Designing a minibinder against a Chitinophaga HAD domain-containing protein

The target is a HAD domain-containing protein from Chitinophaga.

Target sequence: MKKYILLDIDGVMVPANSWKPPDLDADGFYRFSPVASDQLQWLLVKTAATIILTTSHRTRYSSLQWTEILRRRISAVKDVFTLDDVFNPTSTFHDPTGAVKGSEETGSPLKVHPLFVDSRLVDVAKWAEQFGSYDYVIIDDDSSLNLLAPGVKKHWVKTAPGIGLNDLAAATALEILTFGGK

Starting binder: NHRRRMRFLREVLPVLLRTLAALLELIASGEATEEQREDAILTITAIMQTLRAMEEEERRARQQ

Predicted starting complex, target first:
């Protein structure tokens, strides 16, 4: 059965720091925490999971661009999709043979992002409605996810935003992907 | 302001109500562990706090 990681970036791969903006890598996107990168690499080697980006940054780049960005930082990354791809039935997430169509985000209607913090809760709840029987884990620091139904919340690994993805969180994510969450 | 509130009602409230229904089913099943019941109570409390905050925002908006 295919395994999925719903991955946030801020507070997960890029720990919060109120002192300064994150450092940038050569491709213009944020440098990931070395610890978080090592842990995601380890997790991907163990599980071969597909990454689904939940980050608010997801509209900056196409899925192909995100794949390049993440693979440069973490060699075990294969294909990367965003939640926009998941919720678009014409994307390559749903039709791997339609690579030309999946490289475009033009089929997406107006991307009106809610101003409330609850957009993460809605996005994850929507994933669970369609794919809740899949082997998946949610790695995210957003406290609105405390309001998820128990059957969905058991898939959540909450990170501390100042620390991000560490060895404890990665081990918990492996358990969830292997044993379906407790 | 009105647009934000309507988006909240259309998108967030159904999710909260679905969570509440799932928690009530878990409790009513008689199969919840003590830990699950405690977590359910905390989650219900958080949902009620969210709904109260929404009502407060609506009351403030009406006074404009």
């Amino acid at each position: 059965m295919k395994k999925y990681i719903l991955l946030d970036i801020d507070g997960v791969m890029v720990p919060a720091n109120s002192w300064k903006p994150p450092d940038l890598d050569a491709d213009g996107f944020y440098r990931f925490s070395p610890v978080a990168s090592d842990q995601l690499q380890w997790l991907l080697v163990k599980t071969a999971a597909t990454i689904i980006l939940t980050t608010s940054h997801r509209t900056r780049y196409s899925s192909l661009q995100w794949t390049e960005i993440l693979r440069r930082r973490i060699s075990a990354v294969k294909d990367v999709f965003t939640l926009d791809d998941v919720f678009n039935p014409t994307s390559t997430f749903h039709d791997p043979t339609g690579a030309v169509k999946g490289s475009e985000e033009t089929g997406s209607p107006l991307k009106v992002h809610p101003l409330f913090v609850d957009s993460r809760l809605v996005d994850v709840a929507k994933w669970a409605e369609q794919f809740g029987s899949y082997d998946y884990v949610i790695i995210d620091d957003d406290s609105s996810l405390n309001l998820l139904a128990p059957g969905v919340k058991k898939h959540w690994v909450k990170t501390a935003p100042g620390i991000g993805l560490n060895d404890l969180a990665a081990a918990t994510a492996l358990e969830i992907l292997t044993f379906g969450g407790k | 302001n009105h647009r934000r509130r309507m988006r909240f009602l259309r998108e967030v409230l159904p999710v909260l109500l679905r969570t509440l229904a799932a928690l009530l089913e878990l409790i009513a099943s008689g199969e919840a562990t003590e830990e699950q019941r405690e977590d359910a109570i905390l989650t219900i409390t958080a949902i009620m706090q969210t709904l109260r905050a929404m009502e407060e925002e609506e009351r403030r908006a009406r006074q404009q």

Every structure and outcome here reflects how a computer model sees the interface, and none comes from an experiment.

What does R7H, in the binder's first helix, do to the starting design?

Prediction: The modelled interface improves. Binder Arg7 rests against target Pro114, whereas the shorter histidine hydrogen bonds to Asp118 in a target loop, which may explain the gain. This variant becomes the reference, the best design so far, on which further replacements are made and judged.

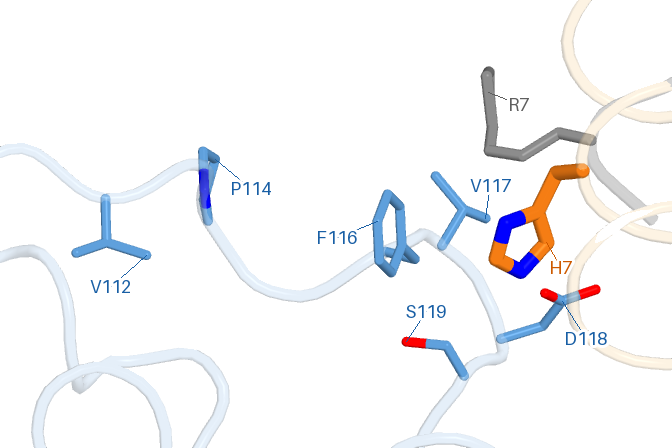
R7H near target Pro114 and Asp118, with the old side chain gray, the new one orange and target residues blue. These views use one predicted model apiece and draw its polar contacts as dashes; the text counts only contacts that most of the models share.

What if H7F puts a different ring at the same position?

Prediction: The modelled interface deteriorates sharply, and the binder cannot be placed reliably. Phenylalanine lacks the ring nitrogens that let histidine bond to target Asp118, so polarity may matter here.

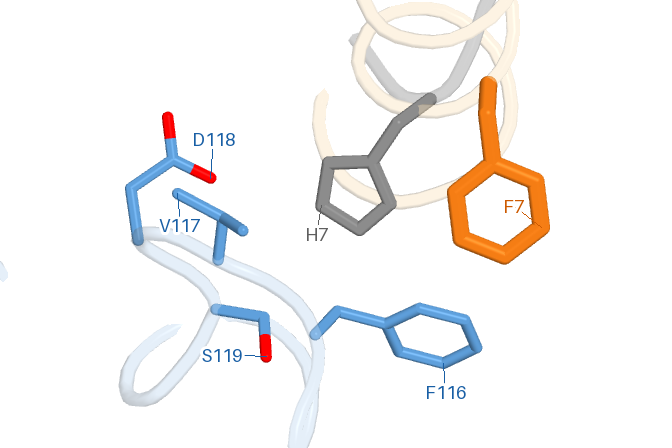
H7F overlaid on the reference pose, near target Phe116 and Asp118.

How does H7R/V12L/R18K, all in the first helix, compare?

Prediction: There is a large deterioration, with no dependable pose. In the reference, binder His7 bonds to target Asp118, Val12 meets target Val122, and Arg18 forms a salt bridge with target Glu129. Undoing R7H may contribute, but the three effects cannot be separated.

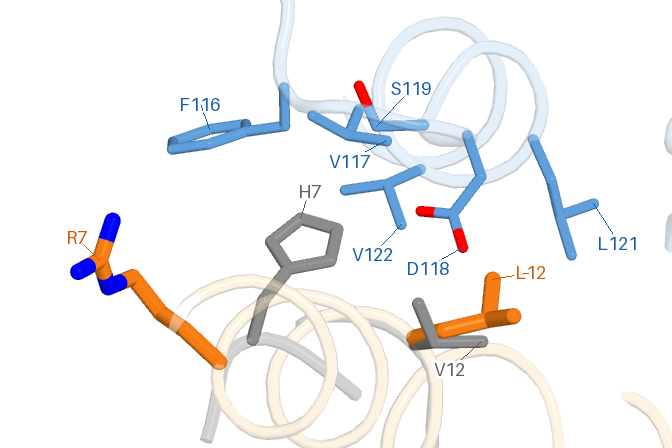
V12L and H7R on the reference pose, near target Asp118, Leu121 and Val122.

What comes of H7N/T19N/L23I?

Prediction: The modelled interface deteriorates greatly, leaving the binder's position uncertain. Besides His7, this alters binder Thr19, which hydrogen bonds to the backbone of target Leu147 and Ala149, and binder Leu23, which lies against target Pro150. Asparagine may have the wrong reach for those bonds, though no single replacement can be blamed.

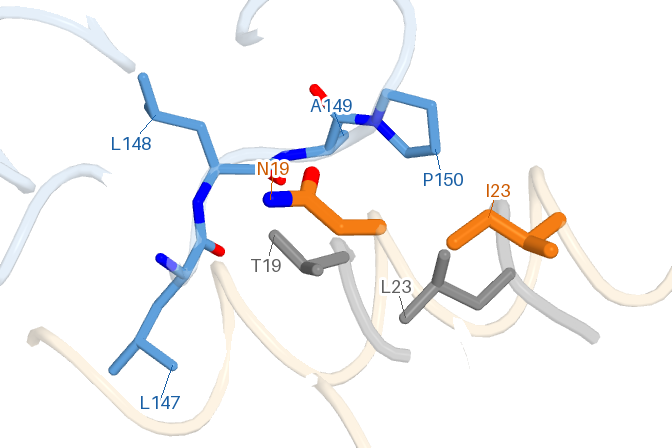
T19N and L23I on the reference pose, beside target residues Leu147 to Pro150.

How does the binder fare with T19W alone?

Prediction: A severe deterioration follows, and no trustworthy pose emerges. Binder Thr19 nestles against target Leu148 and Ala149 while bonding to the loop's backbone. Tryptophan removes the hydroxyl and is probably too bulky for that space.

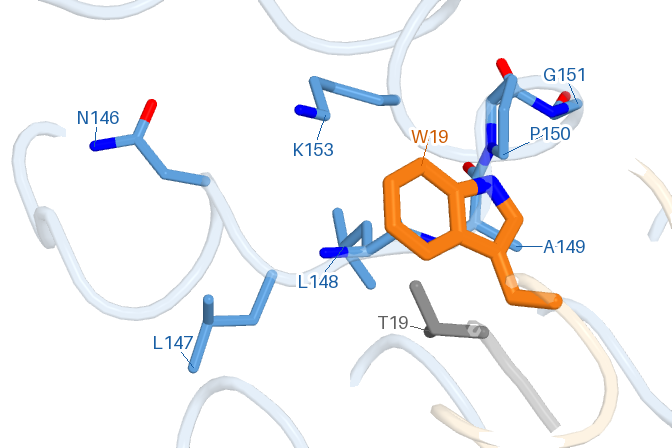
T19W on the reference pose, near target Leu147, Leu148 and Ala149.

What happens when E11R reverses a charge on the first helix?

Prediction: The modelled interface deteriorates markedly. Both glutamate and arginine lean on target Val122, so the contacts do not explain the loss.

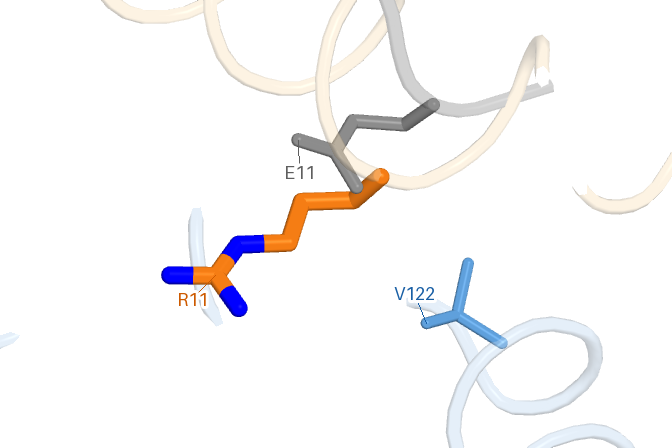
E11R beside target Val122.

What is the effect of R18H?

Prediction: The modelled interface holds about level, and the reference stays. The binder's salt bridge to target Glu129 gives way to a glancing contact with target Ala149, suggesting that this charge pair is dispensable.

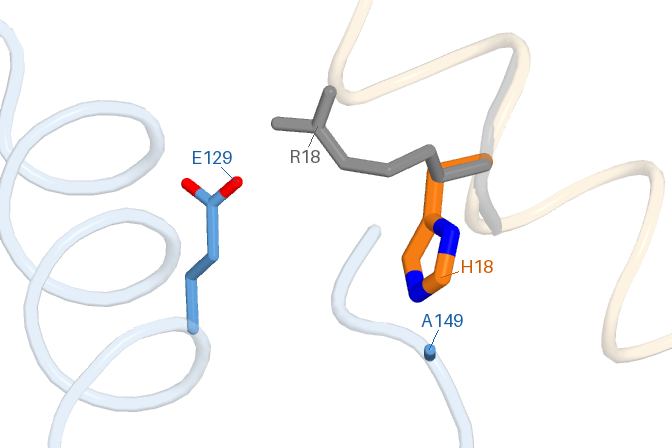
R18H with target Glu129 and Ala149.

What about A22D, a turn farther along the helix?

Prediction: The modelled interface deteriorates badly, with no clear placement of the binder. Binder Ala22 only grazes target Ala149 and Pro150. A larger, charged group may be hard to accommodate beside these nonpolar residues, where it would lose contact with water.

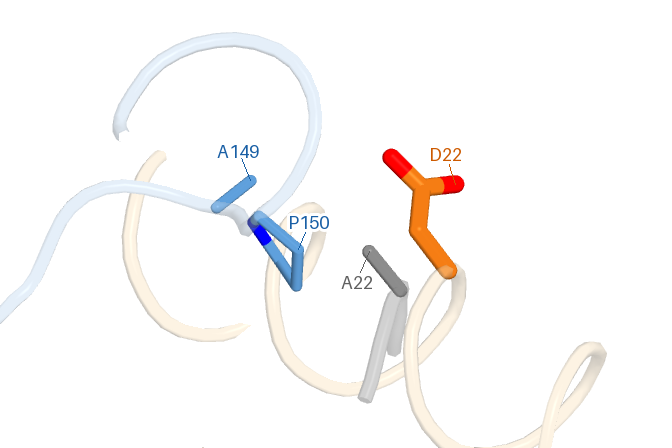
A22D on the reference pose, beside target Ala149 and Pro150.

Where does H7M/E11Y/T19M lead?

Prediction: It brings a large deterioration and an unresolved pose. Methionine cannot reproduce the side-chain hydrogen bonds of binder His7 or Thr19, and tyrosine adds bulk where binder Glu11 meets target Val122. Any of these could contribute.

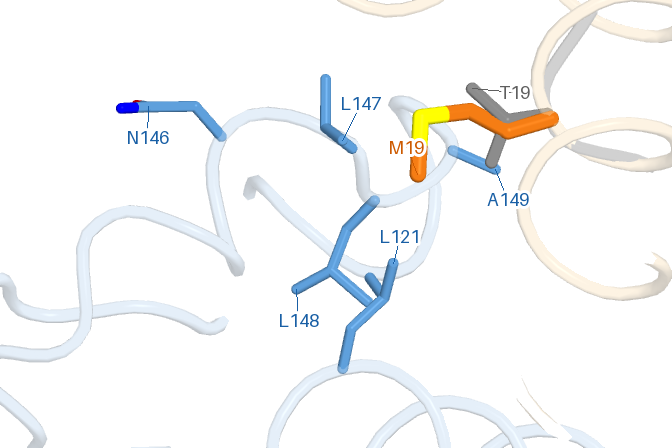
T19M on the reference pose, near target Leu121, Leu147 and Ala149.

What if T19V changes the chemistry while keeping the size?

Prediction: The modelled interface deteriorates steeply, and the model finds no convincing pose. Valine has nearly threonine's shape, with a methyl in place of the hydroxyl. That points to the hydrogen bonds with the backbone of target Leu147 and Ala149 as this position's main contribution.

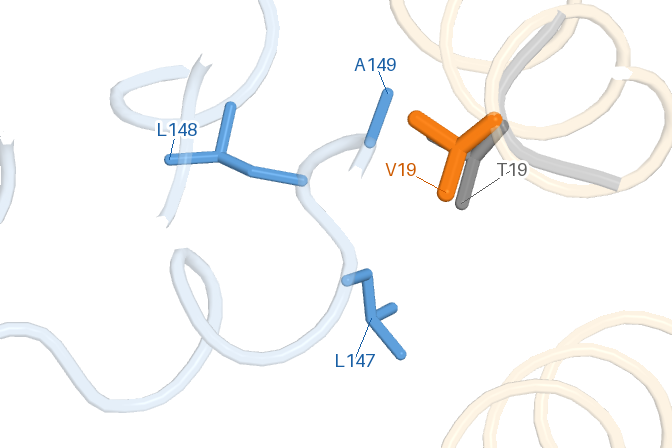
T19V on the reference pose, beside target Leu147, Leu148 and Ala149.

How does V15Y/R18W/T43R, spanning both binder helices, turn out?

Prediction: The deterioration is large, and the binding arrangement becomes uncertain. In the reference, binder Val15 fits against target Leu121 and Ala125, while binder Thr43 touches target Leu147 and bonds to target Lys153. Tyrosine could crowd the first site, arginine could repel that lysine, and tryptophan cannot keep the salt bridge to target Glu129, but the cause is not isolated.

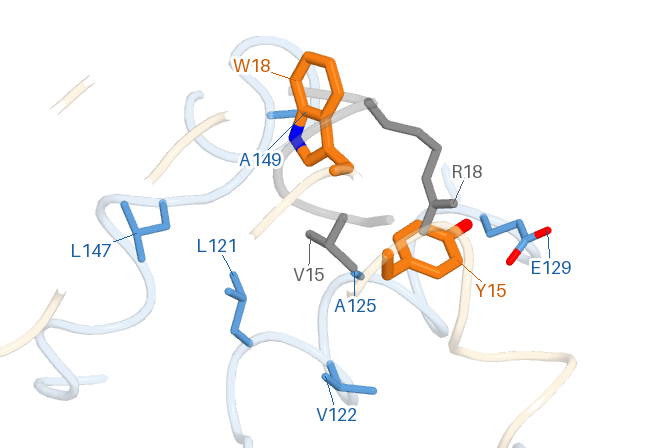
V15Y and R18W near target Leu121, Ala125 and Glu129.

What does F8E/L42M/T43V do?

Prediction: The modelled interface improves, and all three replacements enter the reference. On the second helix, Met42 reaches target Asn146 and Leu147, where leucine had no lasting contact. Val43 gives up the bond to target Lys153 and only brushes Leu147, while binder position 8 has no consistent partner before or after.

Elsewhere, binder Arg4 gains contact with target Phe116 and binder Ala46 with target Leu147, although binder Glu11 now lies near the like charge of target Asp118. Broader packing around Leu147 is a plausible reason for the gain, but the credit belongs to the set.

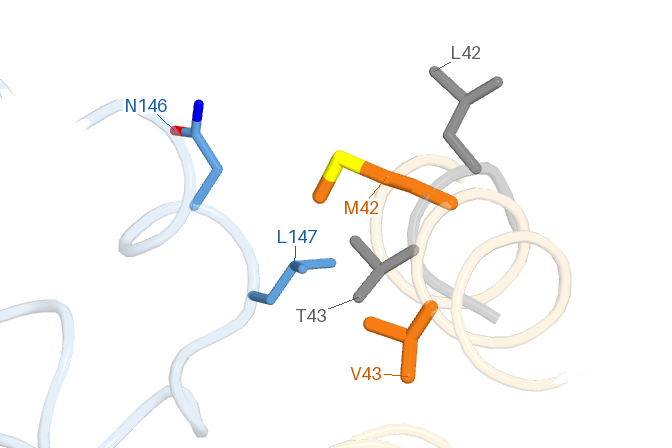
T43V and L42M near target Asn146 and Leu147, with the old binder overlaid on the new pose.

How does V12A/Q36D/M42L compare with this reference?

Prediction: The modelled interface deteriorates heavily, and the binder shifts. Ala12 scarcely reaches target Val122, Asp36 loses glutamine's faint contact with target Pro150, and Leu42 keeps target Leu147 but not Asn146. The binder also loses Arg4's packing, His7's hydrogen bond and Glu11's closeness to target Asp118. Thinner packing on both helices may be responsible.

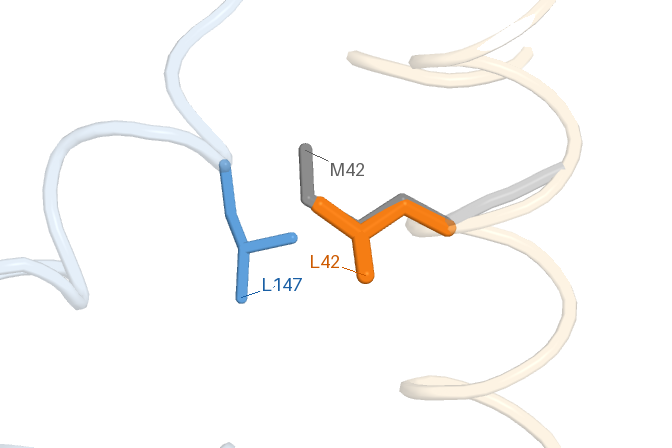
M42L beside target Leu147, with the old binder overlaid on the new pose.

What follows from E58K, late in the second helix?

Prediction: The modelled interface is essentially unchanged, so the reference stands. Neither side chain engages the target consistently. Binder His7 loses its bond to target Asp118, suggesting that this bond is not essential in the current design.

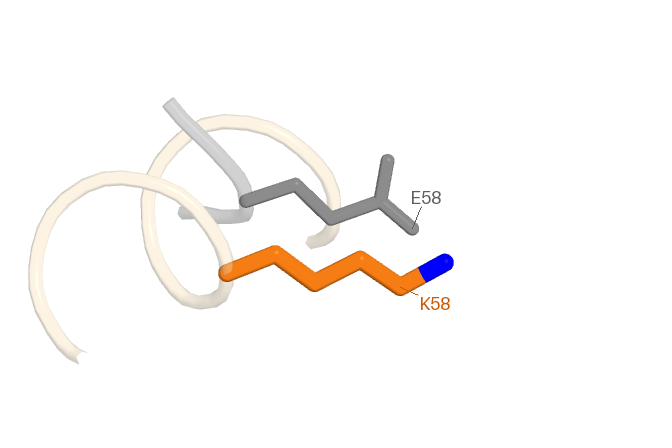
E58K, with no target residue near enough to be drawn.

And what of V12K, back on the first helix?

Prediction: Little changes in the modelled interface, and Val12 is retained. Valine contacts target Val122, whereas lysine lies against target Leu121. Its long hydrocarbon stem may provide comparable packing.

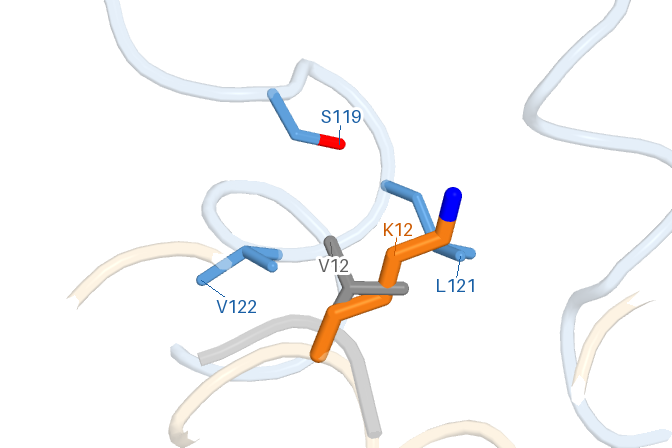
V12K near target Leu121 and Val122.

What happens with T19S?

Prediction: The modelled interface improves, making this variant the reference. Serine keeps the hydrogen bonds to the backbone of target Leu147 and Ala149 and still touches Ala149, though no longer Leu148. Binder Val43 now settles against target Leu147. Dropping the methyl while keeping the hydroxyl may allow a closer fit.

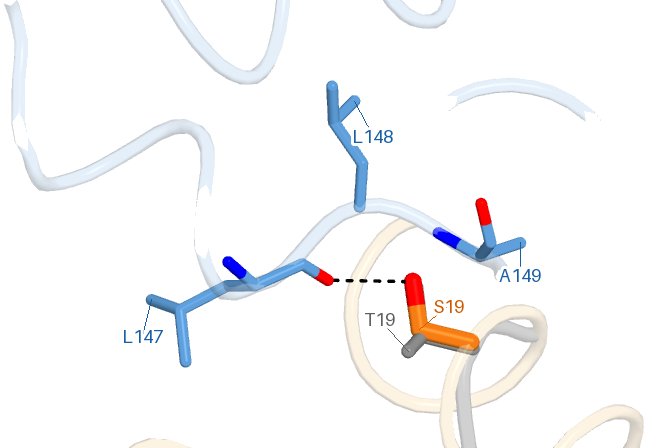
T19S beside target Leu147, Leu148 and Ala149.

How does L16T/R18K/L51R fare?

Prediction: The modelled interface comes out about even, and the replacements are not kept. Binder Leu16 sits against target Leu147, whereas threonine only skims it and target Leu121. Lys18 preserves the salt bridge to target Glu129, binder position 51 remains unengaged, and binder His7 loses contact with target Phe116. The lighter packing seems tolerated in this combination.

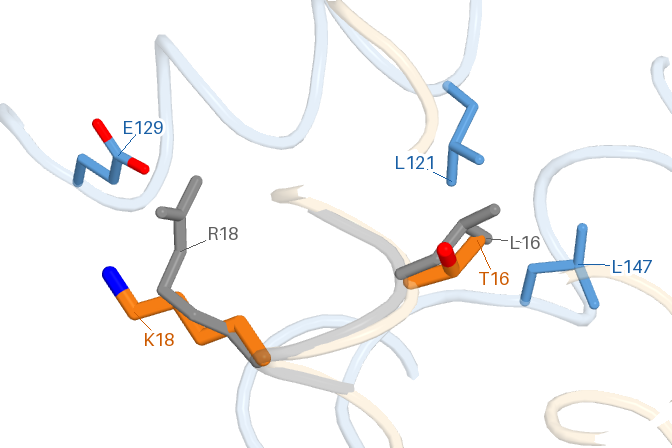
L16T and R18K near target Leu121, Glu129 and Leu147.

What does L23F do?

Prediction: The modelled interface deteriorates, so Leu23 stays. Both side chains rest on target Pro150, but binder Glu11 loses its contact with target Val122. The larger ring may nudge the first helix out of its fit.

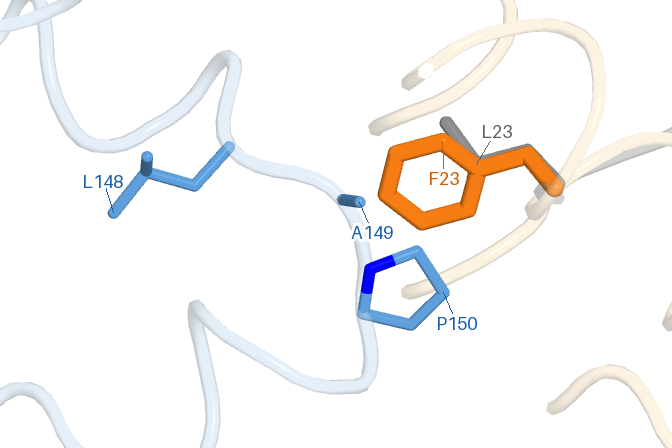
L23F beside target Leu148, Ala149 and Pro150.

The best design overall carries R7H/F8E/T19S/L42M/T43V. Its interface is predicted with confidence and is greatly improved over the start.

Final binder: NHRRRMHELREVLPVLLRSLAALLELIASGEATEEQREDAIMVITAIMQTLRAMEEEERRARQQ

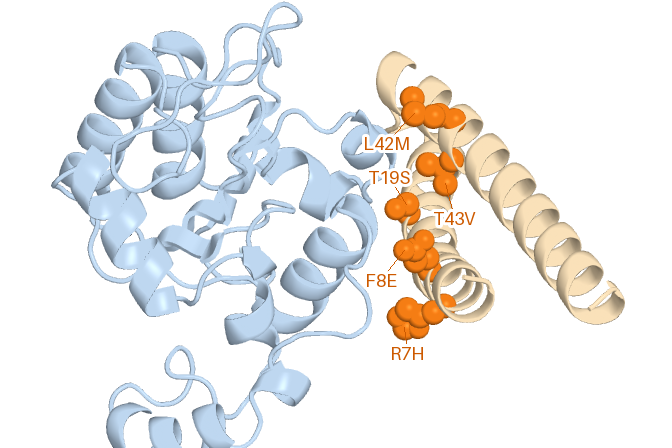
The final complex, with the target pale blue, the binder pale orange and side chains that differ from the start as orange spheres.

The predictions favor, most clearly, a small hydroxyl side chain at binder position 19 to bond with the backbone of target Leu147 and Ala149, with serine ahead of threonine. Around it, the favored design covers target Leu147 with nonpolar Leu16, Met42, Val43 and Ala46, though their individual shares are unknown. Binder Leu23 and Leu26 cover target Pro150, and binder Val12 and Val15 meet the target helix bearing Leu121, Val122 and Ala125. Histidine is the preferred residue tried at position 7, and ends up alongside binder Arg4 against target Phe116.

Salt bridges join binder Arg18 to target Glu129 and binder Asp39 to target Lys153, but the first appears optional and the second is untested. Lysine is tolerated at binder positions 12 and 58. The predictions argue against bulk or loss of the hydroxyl at 19, aspartate at 22, arginine at 11, and phenylalanine at 7 or 23.